The surface this binder covers is studded with arginines. They rise from neighbouring strands and loops, with a few greasy patches between them, so the target offers plenty of positive charge and some places for a ring or an oily side chain to rest. It belongs to RNA 2',3'-cyclic phosphodiesterase from Candidatus Komeilibacteria, and the binder is a small helical protein of 67 residues. Both the structures and the binding effects described here are calculated, not measured at the bench.

The target's sequence: MDRPRLFVAAELPKDSRVRLARSFSAIPLSGGFRRIPEEQLHITLKFLGATDVTLLPELIAALEKATAPAEAMSVEFGHVVLMPQHRPRVVACAVSAPQELSDLARSIDDALYAARIAQPERRIFRPHITLARVSTTPAPADVAALTSWQPVKDDILIDSISLFESVLKPSGPVYTILNTFHLA

The starting binder, which is the first parent sequence: MYRLADGTELTEEEFDDYIDRLFDRVEREARRRGNPELLERLFDELSQNFGEHIAEYADDDAILYRD

In silico complex, binder last:
Amino acid sequence: MDRPRLFVAAELPKDSRVRLARSFSAIPLSGGFRRIPEEQLHITLKFLGATDVTLLPELIAALEKATAPAEAMSVEFGHVVLMPQHRPRVVACAVSAPQELSDLARSIDDALYAARIAQPERRIFRPHITLARVSTTPAPADVAALTSWQPVKDDILIDSISLFESVLKPSGPVYTILNTFHLA
Amino acid sequence: MYRLADGTELTEEEFDDYIDRLFDRVEREARRRGNPELLERLFDELSQNFGEHIAEYADDDAILYRD
Repeated sequence: MDRPRLFVAAELPKDSRVRLARSFSAIPLSGGFRRIPEEQLHITLKFLGATDVTLLPELIAALEKATAPAEAMSVEFGHVVLMPQHRPRVVACAVSAPQELSDLARSIDDALYAARIAQPERRIFRPHITLARVSTTPAPADVAALTSWQPVKDDILIDSISLFESVLKPSGPVYTILNTFHLA
Repeated sequence: MYRLADGTELTEEEFDDYIDRLFDRVEREARRRGNPELLERLFDELSQNFGEHIAEYADDDAILYRD
């Protein structure tokens, strides 16, 4: 059975993605960091993983229902998160967001659970944007540079949510939009 | 504190150790199979979900064998 790897994410405006990626790329890091391309920057709202492809119509319908009452909102880039903390594998930017973003993530989760597509999310919603993968333990200078970095953009408009497929390639994942839901 | 899918709670240090062991295991298996996509999958899931799907990898090697 075909089981595409799926996730639901808020899209960032292109100018915001380009500025964030450019600012991050200017940080003088030693080797071992693989920066995420600007076109792949996003804020995950629900990770679904391998999902039975025959559920796509019901999944899209559930997402339409969950996103219909939501309005466009502004978010800000926050502090750097290294995850895990002591030997990081991921560098992310935390996202400072109004309660409406958490409410939307919960509405999506509730709708997918009611449609019997996904299990309930029990973790606290932690909006973030992944900026880099880390293959070796960062030098202390790299950690200092990352933690002192200030992202350049204050207000980022979130006006669309998309259902993505993640296809793994030898060069890394490729993300394809399957459906987009525009916020009012 | 991190919470795994099976309800297990880990301190920050325990989570660091857990992720190190998981990455080592996935790296070895990716080389053995000639399948670098296993490691890309682990990175993708860690970055998307900050840990909860990671628990499935550790408990029964689900990521390694569910494809």

Two binder helices do most of the work. In the starting model, the first lays Phe15, Asp16 and Ile19 near the target's Pro84 and points Asp20 at Arg87 and Arg89. The second brings Glu40, Asp44 and Glu45 to the target's Arg5, Arg34 and Arg133, while Leu46 and the loop residue Phe50 cover oily ground around the target's Met83. Each design below changes one binder residue in the parent sequence, which is replaced only when a design is predicted to do better.

Start with the first helix, where the binder's Phe23 lies against the target's Arg89. I would appreciate it if you could let me know whether the F23K substitution tends to improve or spoil binding to the target.

It tends to spoil it, and by a large margin in the predictions, so Phe23 stays. The model gives no placement of Lys23 that can be trusted, so there are no new contacts to read. A likely reason is charge: lysine is positive, and so is the arginine that the ring was resting on.

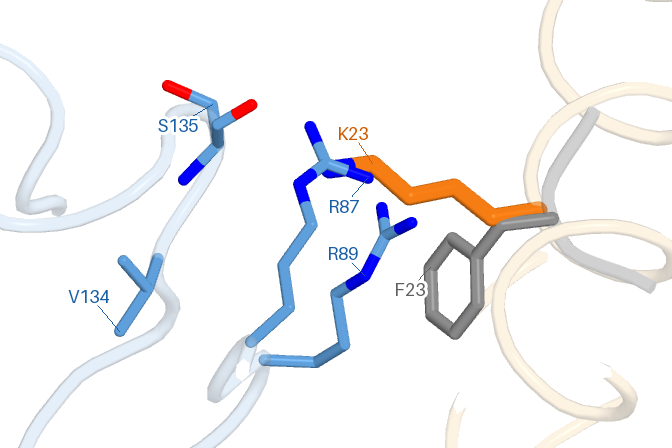
Close-up of F23K laid onto the earlier design's pose, with the old side chain in gray, the new one in orange and the target's Arg87, Arg89, Val134 and Ser135 in blue. In every panel, a dashed line is a polar contact in that particular model; the text counts only contacts that most of the models share.

On the second helix, the binder's Asp44 forms a salt bridge with the target's Arg5 and hydrogen bonds with Ser166 and Tyr175. How does D44I look for binding?

Poor; binding is predicted to deteriorate, and the mutation is dropped. Ile44 now lies against the target's Leu168 and Pro173, and the binder's Glu40 also touches Leu168. The oily contacts are real enough in the model, but isoleucine has no charge to offer Arg5, which probably costs more than they return.

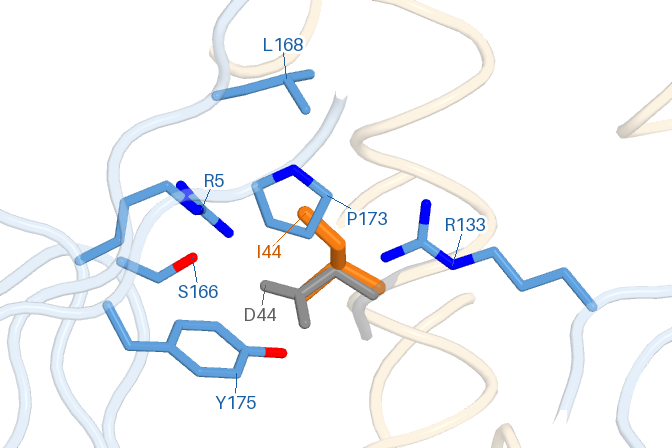
Close-up of D44I, with the target's Arg5, Arg133, Ser166, Leu168, Pro173 and Tyr175.

Now a loop residue near the end of the binder. Ala55 has no lasting contact with the target. Would you expect A55N to loosen this binder's hold on the target?

No, the prediction is that it tightens it, and Asn55 joins the parent sequence. Yet Asn55 does not settle against the target either. Elsewhere, the binder's Glu52 gains a salt bridge with the target's Arg126, while Asp20 loses one with Arg87, Glu40 loses one with Arg133, and Ser47 leaves Val90. That is a mixed ledger, and the contacts do not explain the gain.

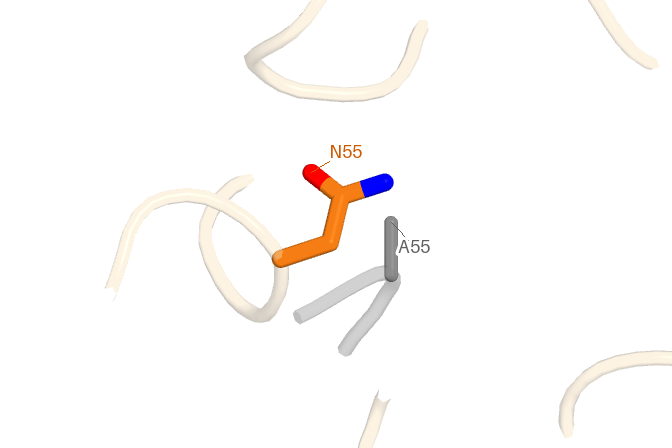
Close-up of A55N, where no target residue is near enough to be drawn.

Back to the binder's Phe23, still against the target's Arg89. I'd welcome your opinion on whether F23M pushes the affinity of the binder up or down.

Down, and steeply, according to the model; Phe23 is kept again. Met23 still touches Arg89, and the binder's Asp24 and Glu27 even pick up salt bridges with Arg87 and Arg89. Against that, Asp16 lets go of the target's His86 and Phe43 of Val134. Methionine is oily but not aromatic, so the flat ring itself may be what suits this arginine.

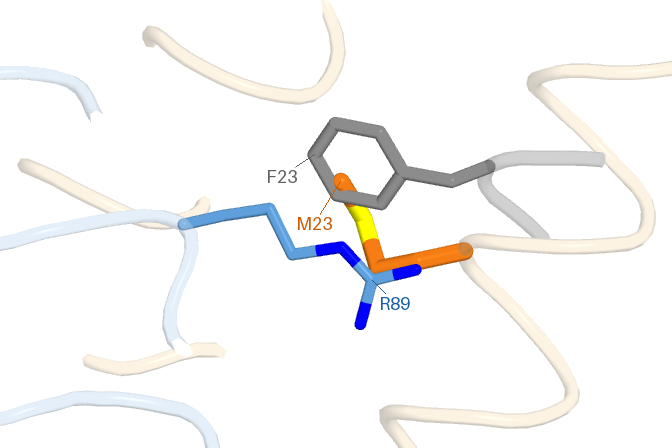
Close-up of F23M, with the target's Arg89.

In the current parent sequence, the binder's Asp44 bridges to both Arg5 and Arg133 of the target, hydrogen-bonds with Ser166 and Tyr175, and touches Pro173. Can you please tell me, is the D44T variant better, worse, or the same as the running best for binding the target?

Worse, and by a wide margin in the predictions, so Asp44 remains. The model cannot place Thr44 reliably, which leaves nothing to say about its contacts. Threonine is polar but uncharged, so, like isoleucine, it cannot answer the arginines with a negative charge.

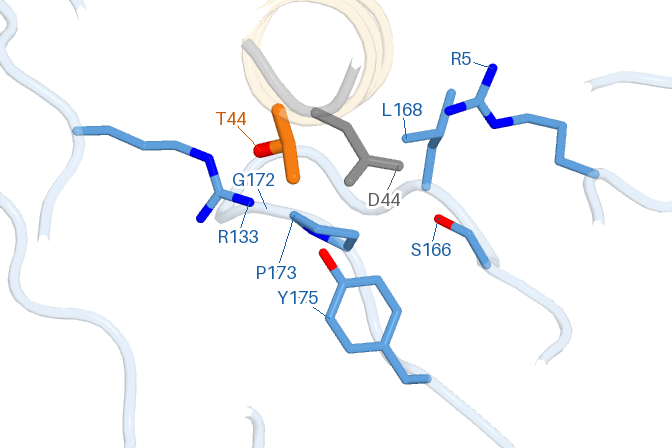
Close-up of D44T laid onto the earlier design's pose, with the target's Arg5, Arg133, Ser166, Leu168, Gly172, Pro173 and Tyr175.

The binder's loop residue His53 rests against the target's Phe47 and hydrogen-bonds with Arg123. Quick sanity check on H53K: gain, loss, or wash?

Loss, and a heavy one by prediction; the parent sequence keeps its histidine. Lys53 has only a glancing contact with Arg123 and none with Phe47. New salt bridges appear elsewhere, from the binder's Glu40 to Arg133 and from Asp67 to Arg3, but they evidently do not make up the difference. Lysine's full positive charge beside Arg123 is a plausible culprit.

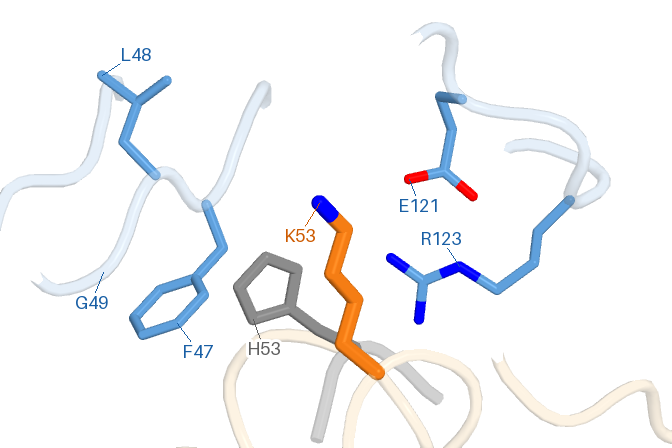
Close-up of H53K, with the target's Phe47, Leu48, Gly49, Glu121 and Arg123.

The binder's Ser47, on the second helix, uses its backbone to hydrogen-bond with the target's His128 and Thr130, and it also touches Thr130. I would appreciate it if you could let me know whether the S47E substitution tends to improve or spoil binding to the target.

It tends to improve it, the predictions say, and Glu47 is carried forward. The new side chain lies against Val90 and Thr130 and forms a salt bridge with Arg133, though the backbone hydrogen bonds are gone. An added negative charge beside an arginine is the simplest explanation. Some caution is due, because the whole binder shifts: Asp17 and Asp20 both gain salt bridges with Arg87, for instance, so the new side chain may not deserve all the credit.

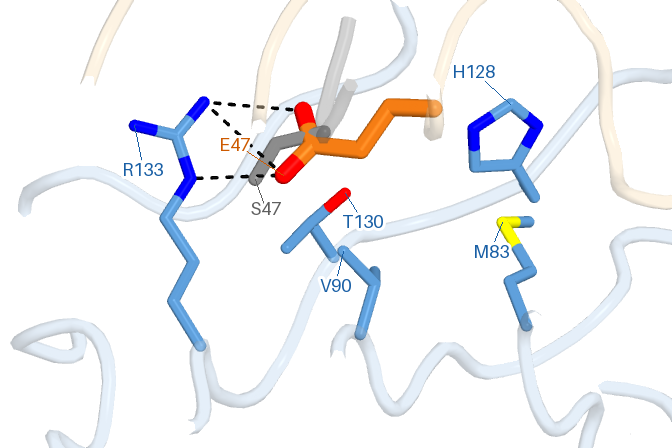
Close-up of S47E, with the target's Met83, Val90, His128, Thr130 and Arg133.

With the binder resettled, its Asp20 forms salt bridges with the target's Arg87 and Arg89. Glutamate has the same charge on a longer arm. How does D20E look for binding?

Unremarkable, with binding predicted to be about unchanged, so Asp20 stays. Glu20 keeps the bridge to Arg87 and gives up the one to Arg89. Other contacts trade places too: the binder's Glu47 regains a backbone hydrogen bond with His128, while Glu12 loses His86 and Asn49 loses Arg123. Keeping the charge probably keeps most of the value.

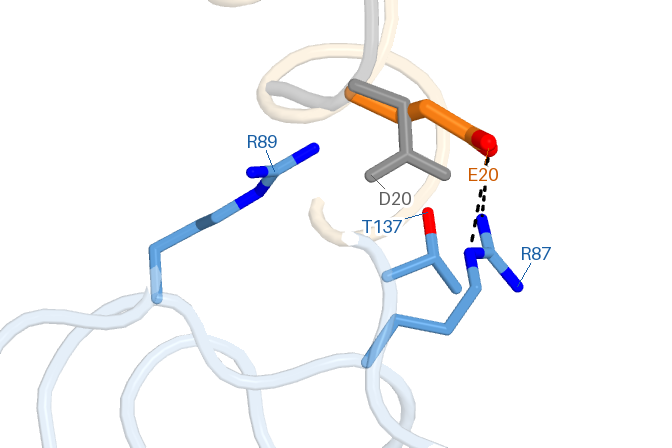
Close-up of D20E, with the target's Arg87, Arg89 and Thr137.

What if that same binder residue, bridging to Arg87 and Arg89, gives up its charge altogether? Would you expect D20Q to loosen this binder's hold on the target?

No, the hold is predicted to be roughly unchanged, and the parent sequence stands. The side chain of Gln20 hydrogen-bonds to the backbone of Arg87 and rests against that residue, while the binder's Asp16 gains a salt bridge with the same arginine. So a charge at position 20 looks dispensable here, perhaps because a polar side chain can still hydrogen-bond and a neighbouring acid can serve Arg87.

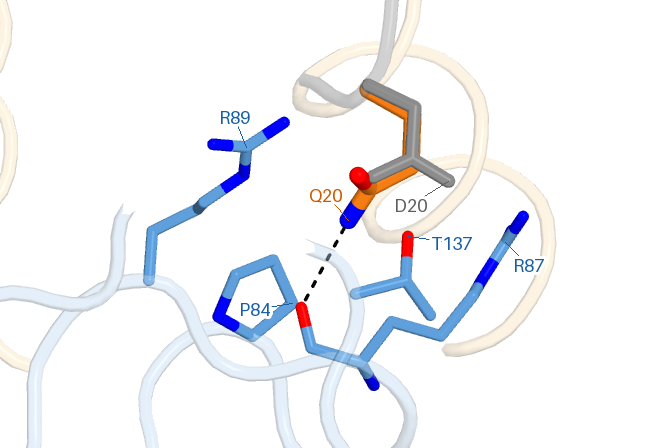
Close-up of D20Q, with the target's Pro84, Arg87, Arg89 and Thr137.

The binder's Phe43 nestles among the target's Arg89, Arg133 and Val134. With arginines so close, an acid might seem tempting. I'd welcome your opinion on whether F43D pushes the affinity of the binder up or down.

Down, and far down in the model's estimate, so Phe43 is retained. Asp43 touches only Arg133, without a salt bridge, and the binder's Glu40 loses its own bridge to that arginine. The likely lesson is that a small, charged side chain cannot replace the broad, oily ring, even with positive charge nearby.

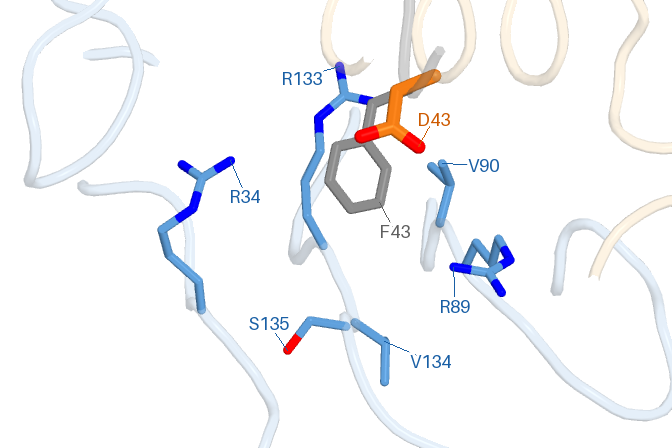
Close-up of F43D, with the target's Arg34, Arg89, Val90, Arg133, Val134 and Ser135.

The binder's Asp16 sits against the target's Pro84 and His86, and its side chain hydrogen-bonds to the backbone of His86 and Arg87. Can you please tell me, is the D16P variant better, worse, or the same as the running best for binding the target?

About the same, by prediction, and Asp16 is kept. Pro16 rests against Arg87, but the side-chain hydrogen bonds vanish, as does the one between the binder's Glu12 and His86. Those losses ought to hurt, and the contacts do not show what offsets them.

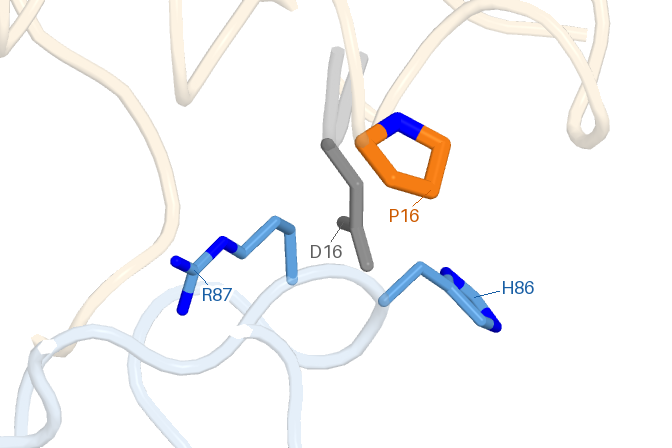
Close-up of D16P, with the old binder laid onto the new pose and the target's His86 and Arg87.

The binder's Glu40 forms salt bridges with the target's Arg34 and Arg133 and also touches Leu168. Quick sanity check on E40D: gain, loss, or wash?

Wash, as far as the predictions can tell; Glu40 stays. The shorter Asp40 trades Arg34 for Arg5, holds on to Arg133 and leaves Leu168. The charge survives the mutation, and with several arginines in reach it still finds partners, which probably explains the tie.

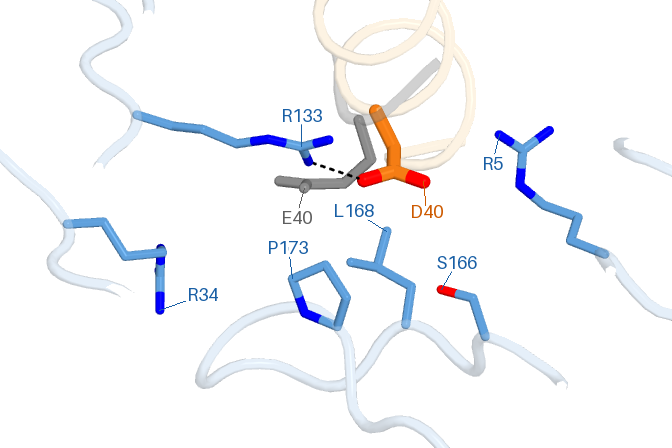
Close-up of E40D, with the target's Arg5, Arg34, Arg133, Ser166, Leu168 and Pro173.

Return to the binder's Asp16, with its side-chain hydrogen bonds to the backbone of the target's His86 and Arg87. I would appreciate it if you could let me know whether the D16E substitution tends to improve or spoil binding to the target.

It tends to improve it, on the model's reckoning, and Glu16 enters the parent sequence. It keeps its place against Pro84 and His86, its side chain now hydrogen-bonds to the backbone of Gln85 as well as His86 and Arg87, and its own backbone bonds with Arg87 too. Glutamate is the longer acid, and the extra reach may be what helps.

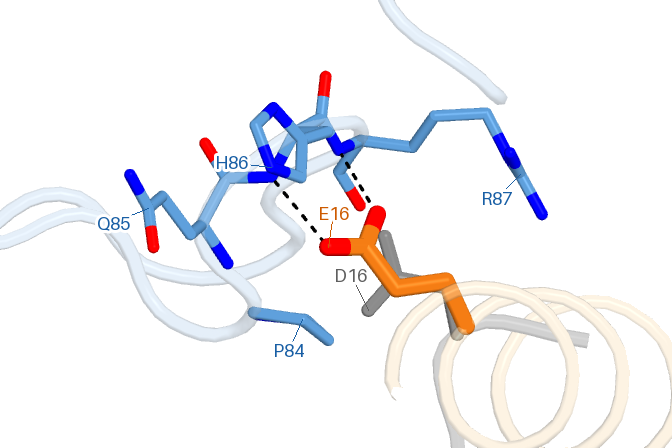
Close-up of D16E, with the target's Pro84, Gln85, His86 and Arg87.

Next door, the binder's Asp17 forms a salt bridge with the target's Arg87. Tryptophan would swap that charge for a large aromatic surface. How does D17W look for binding?

Poor; binding is expected to deteriorate, and Asp17 is kept. Trp17 does lie against Arg87, but the salt bridge is gone, and the binder's Glu37 also loses its bridge to Arg5. Losing a negative charge beside an arginine is the likeliest cost.

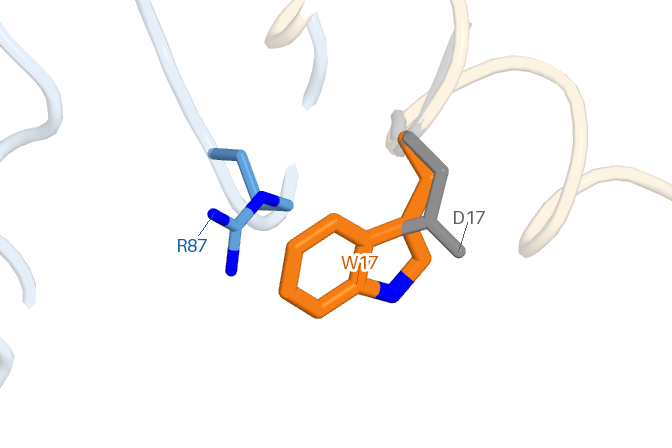
Close-up of D17W, with the target's Arg87.

The same swap can be tried at the binder's Asp44, which now bridges to the target's Arg5 and Arg133 and touches Phe47. Would you expect D44W to loosen this binder's hold on the target?

Yes, it is predicted to loosen it, so the aspartate survives once more. Trp44 keeps the contact with Phe47 but neither salt bridge, and the binder's Glu40 loses Arg34. A new bridge from Glu45 to Arg123 does not rescue the design. As with isoleucine and threonine, the missing negative charge is the common thread.

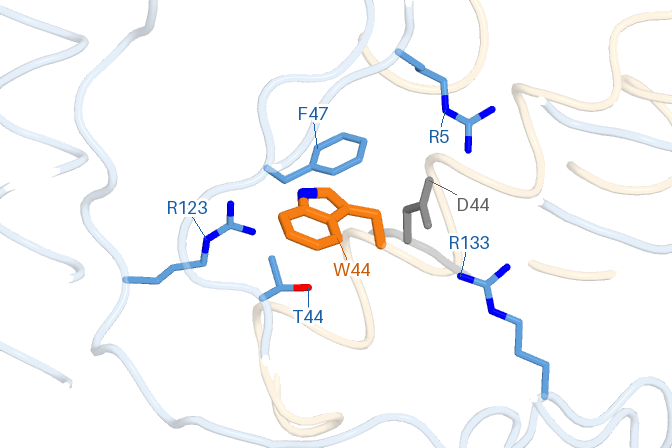
Close-up of D44W, with the target's Arg5, Thr44, Phe47, Arg123 and Arg133.

Finally, the binder's Glu16 touches the target's Pro84 and His86, hydrogen-bonds through its side chain to the backbone of Gln85, His86 and Arg87, and bonds with Arg87 through its own backbone. Glutamine is similar in size but neutral. I'd welcome your opinion on whether E16Q pushes the affinity of the binder up or down.

Neither direction, it seems from the predictions, and Glu16 remains. Gln16 rests against Pro84 and Arg87 and still hydrogen-bonds to the backbone of His86 and Arg87. Size and hydrogen bonding therefore seem to matter more here than charge.

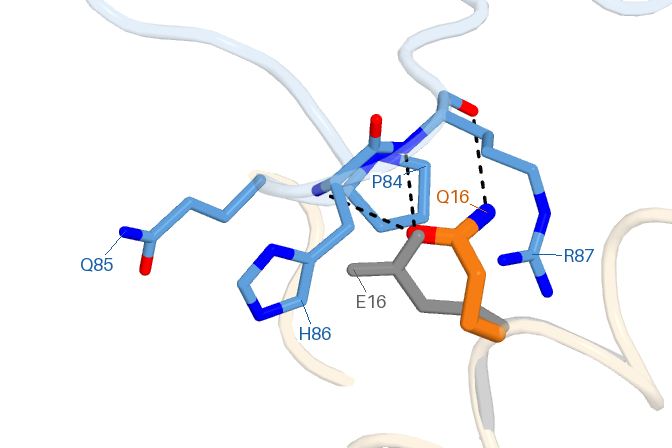
Close-up of E16Q, with the target's Pro84, Gln85, His86 and Arg87.

The best design overall carries D16E, S47E and A55N, and it is predicted to bind far better than the starting one: MYRLADGTELTEEEFEDYIDRLFDRVEREARRRGNPELLERLFDELEQNFGEHINEYADDDAILYRD

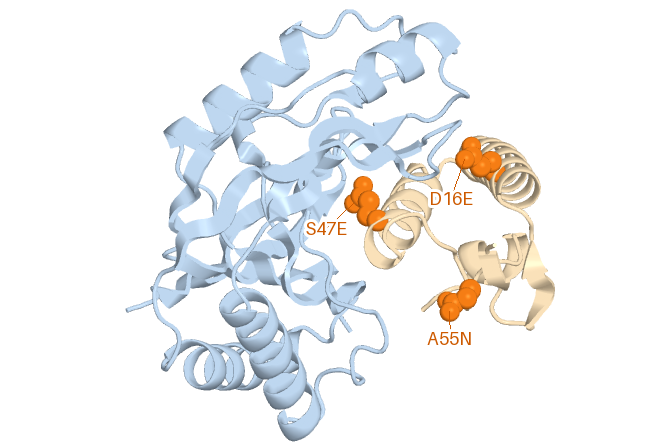
The whole final complex, with the target in pale blue, the binder in pale orange and the side chains that differ from the start as orange spheres.

So what does this target want from a binder? Above all, the predictions favor negative charge facing its arginines, at the right positions. Position 44 is the clearest case: aspartate reaches Arg5 and Arg133, and isoleucine, threonine and tryptophan all fare worse. Position 17 also favors its aspartate, though only tryptophan was tried there. At 40, either acid serves. At 47, glutamate beats serine, with the caveat that the whole binder moved. Position 20 is more forgiving, since glutamine does as well as either acid.

Charge is not the answer everywhere. Positions 23 and 43 favor phenylalanine beside the arginines: lysine and methionine both fail badly at 23, as does aspartate at 43. Position 16 favors a side chain that is long and able to hydrogen-bond to the loop around His86, with glutamate and glutamine level, and aspartate and proline a step behind.

The things to avoid are extra positive charge near the arginines, as lysine at 23 and 53 suggests, and trading a well-placed acid for oily bulk. Phe15, Ile19, Leu46 and Phe50 cover the greasy patches in the final model, but none was mutated, so their importance is only inferred from their contacts. Asparagine at 55 is worth keeping on the strength of its prediction, even though its benefit remains unexplained.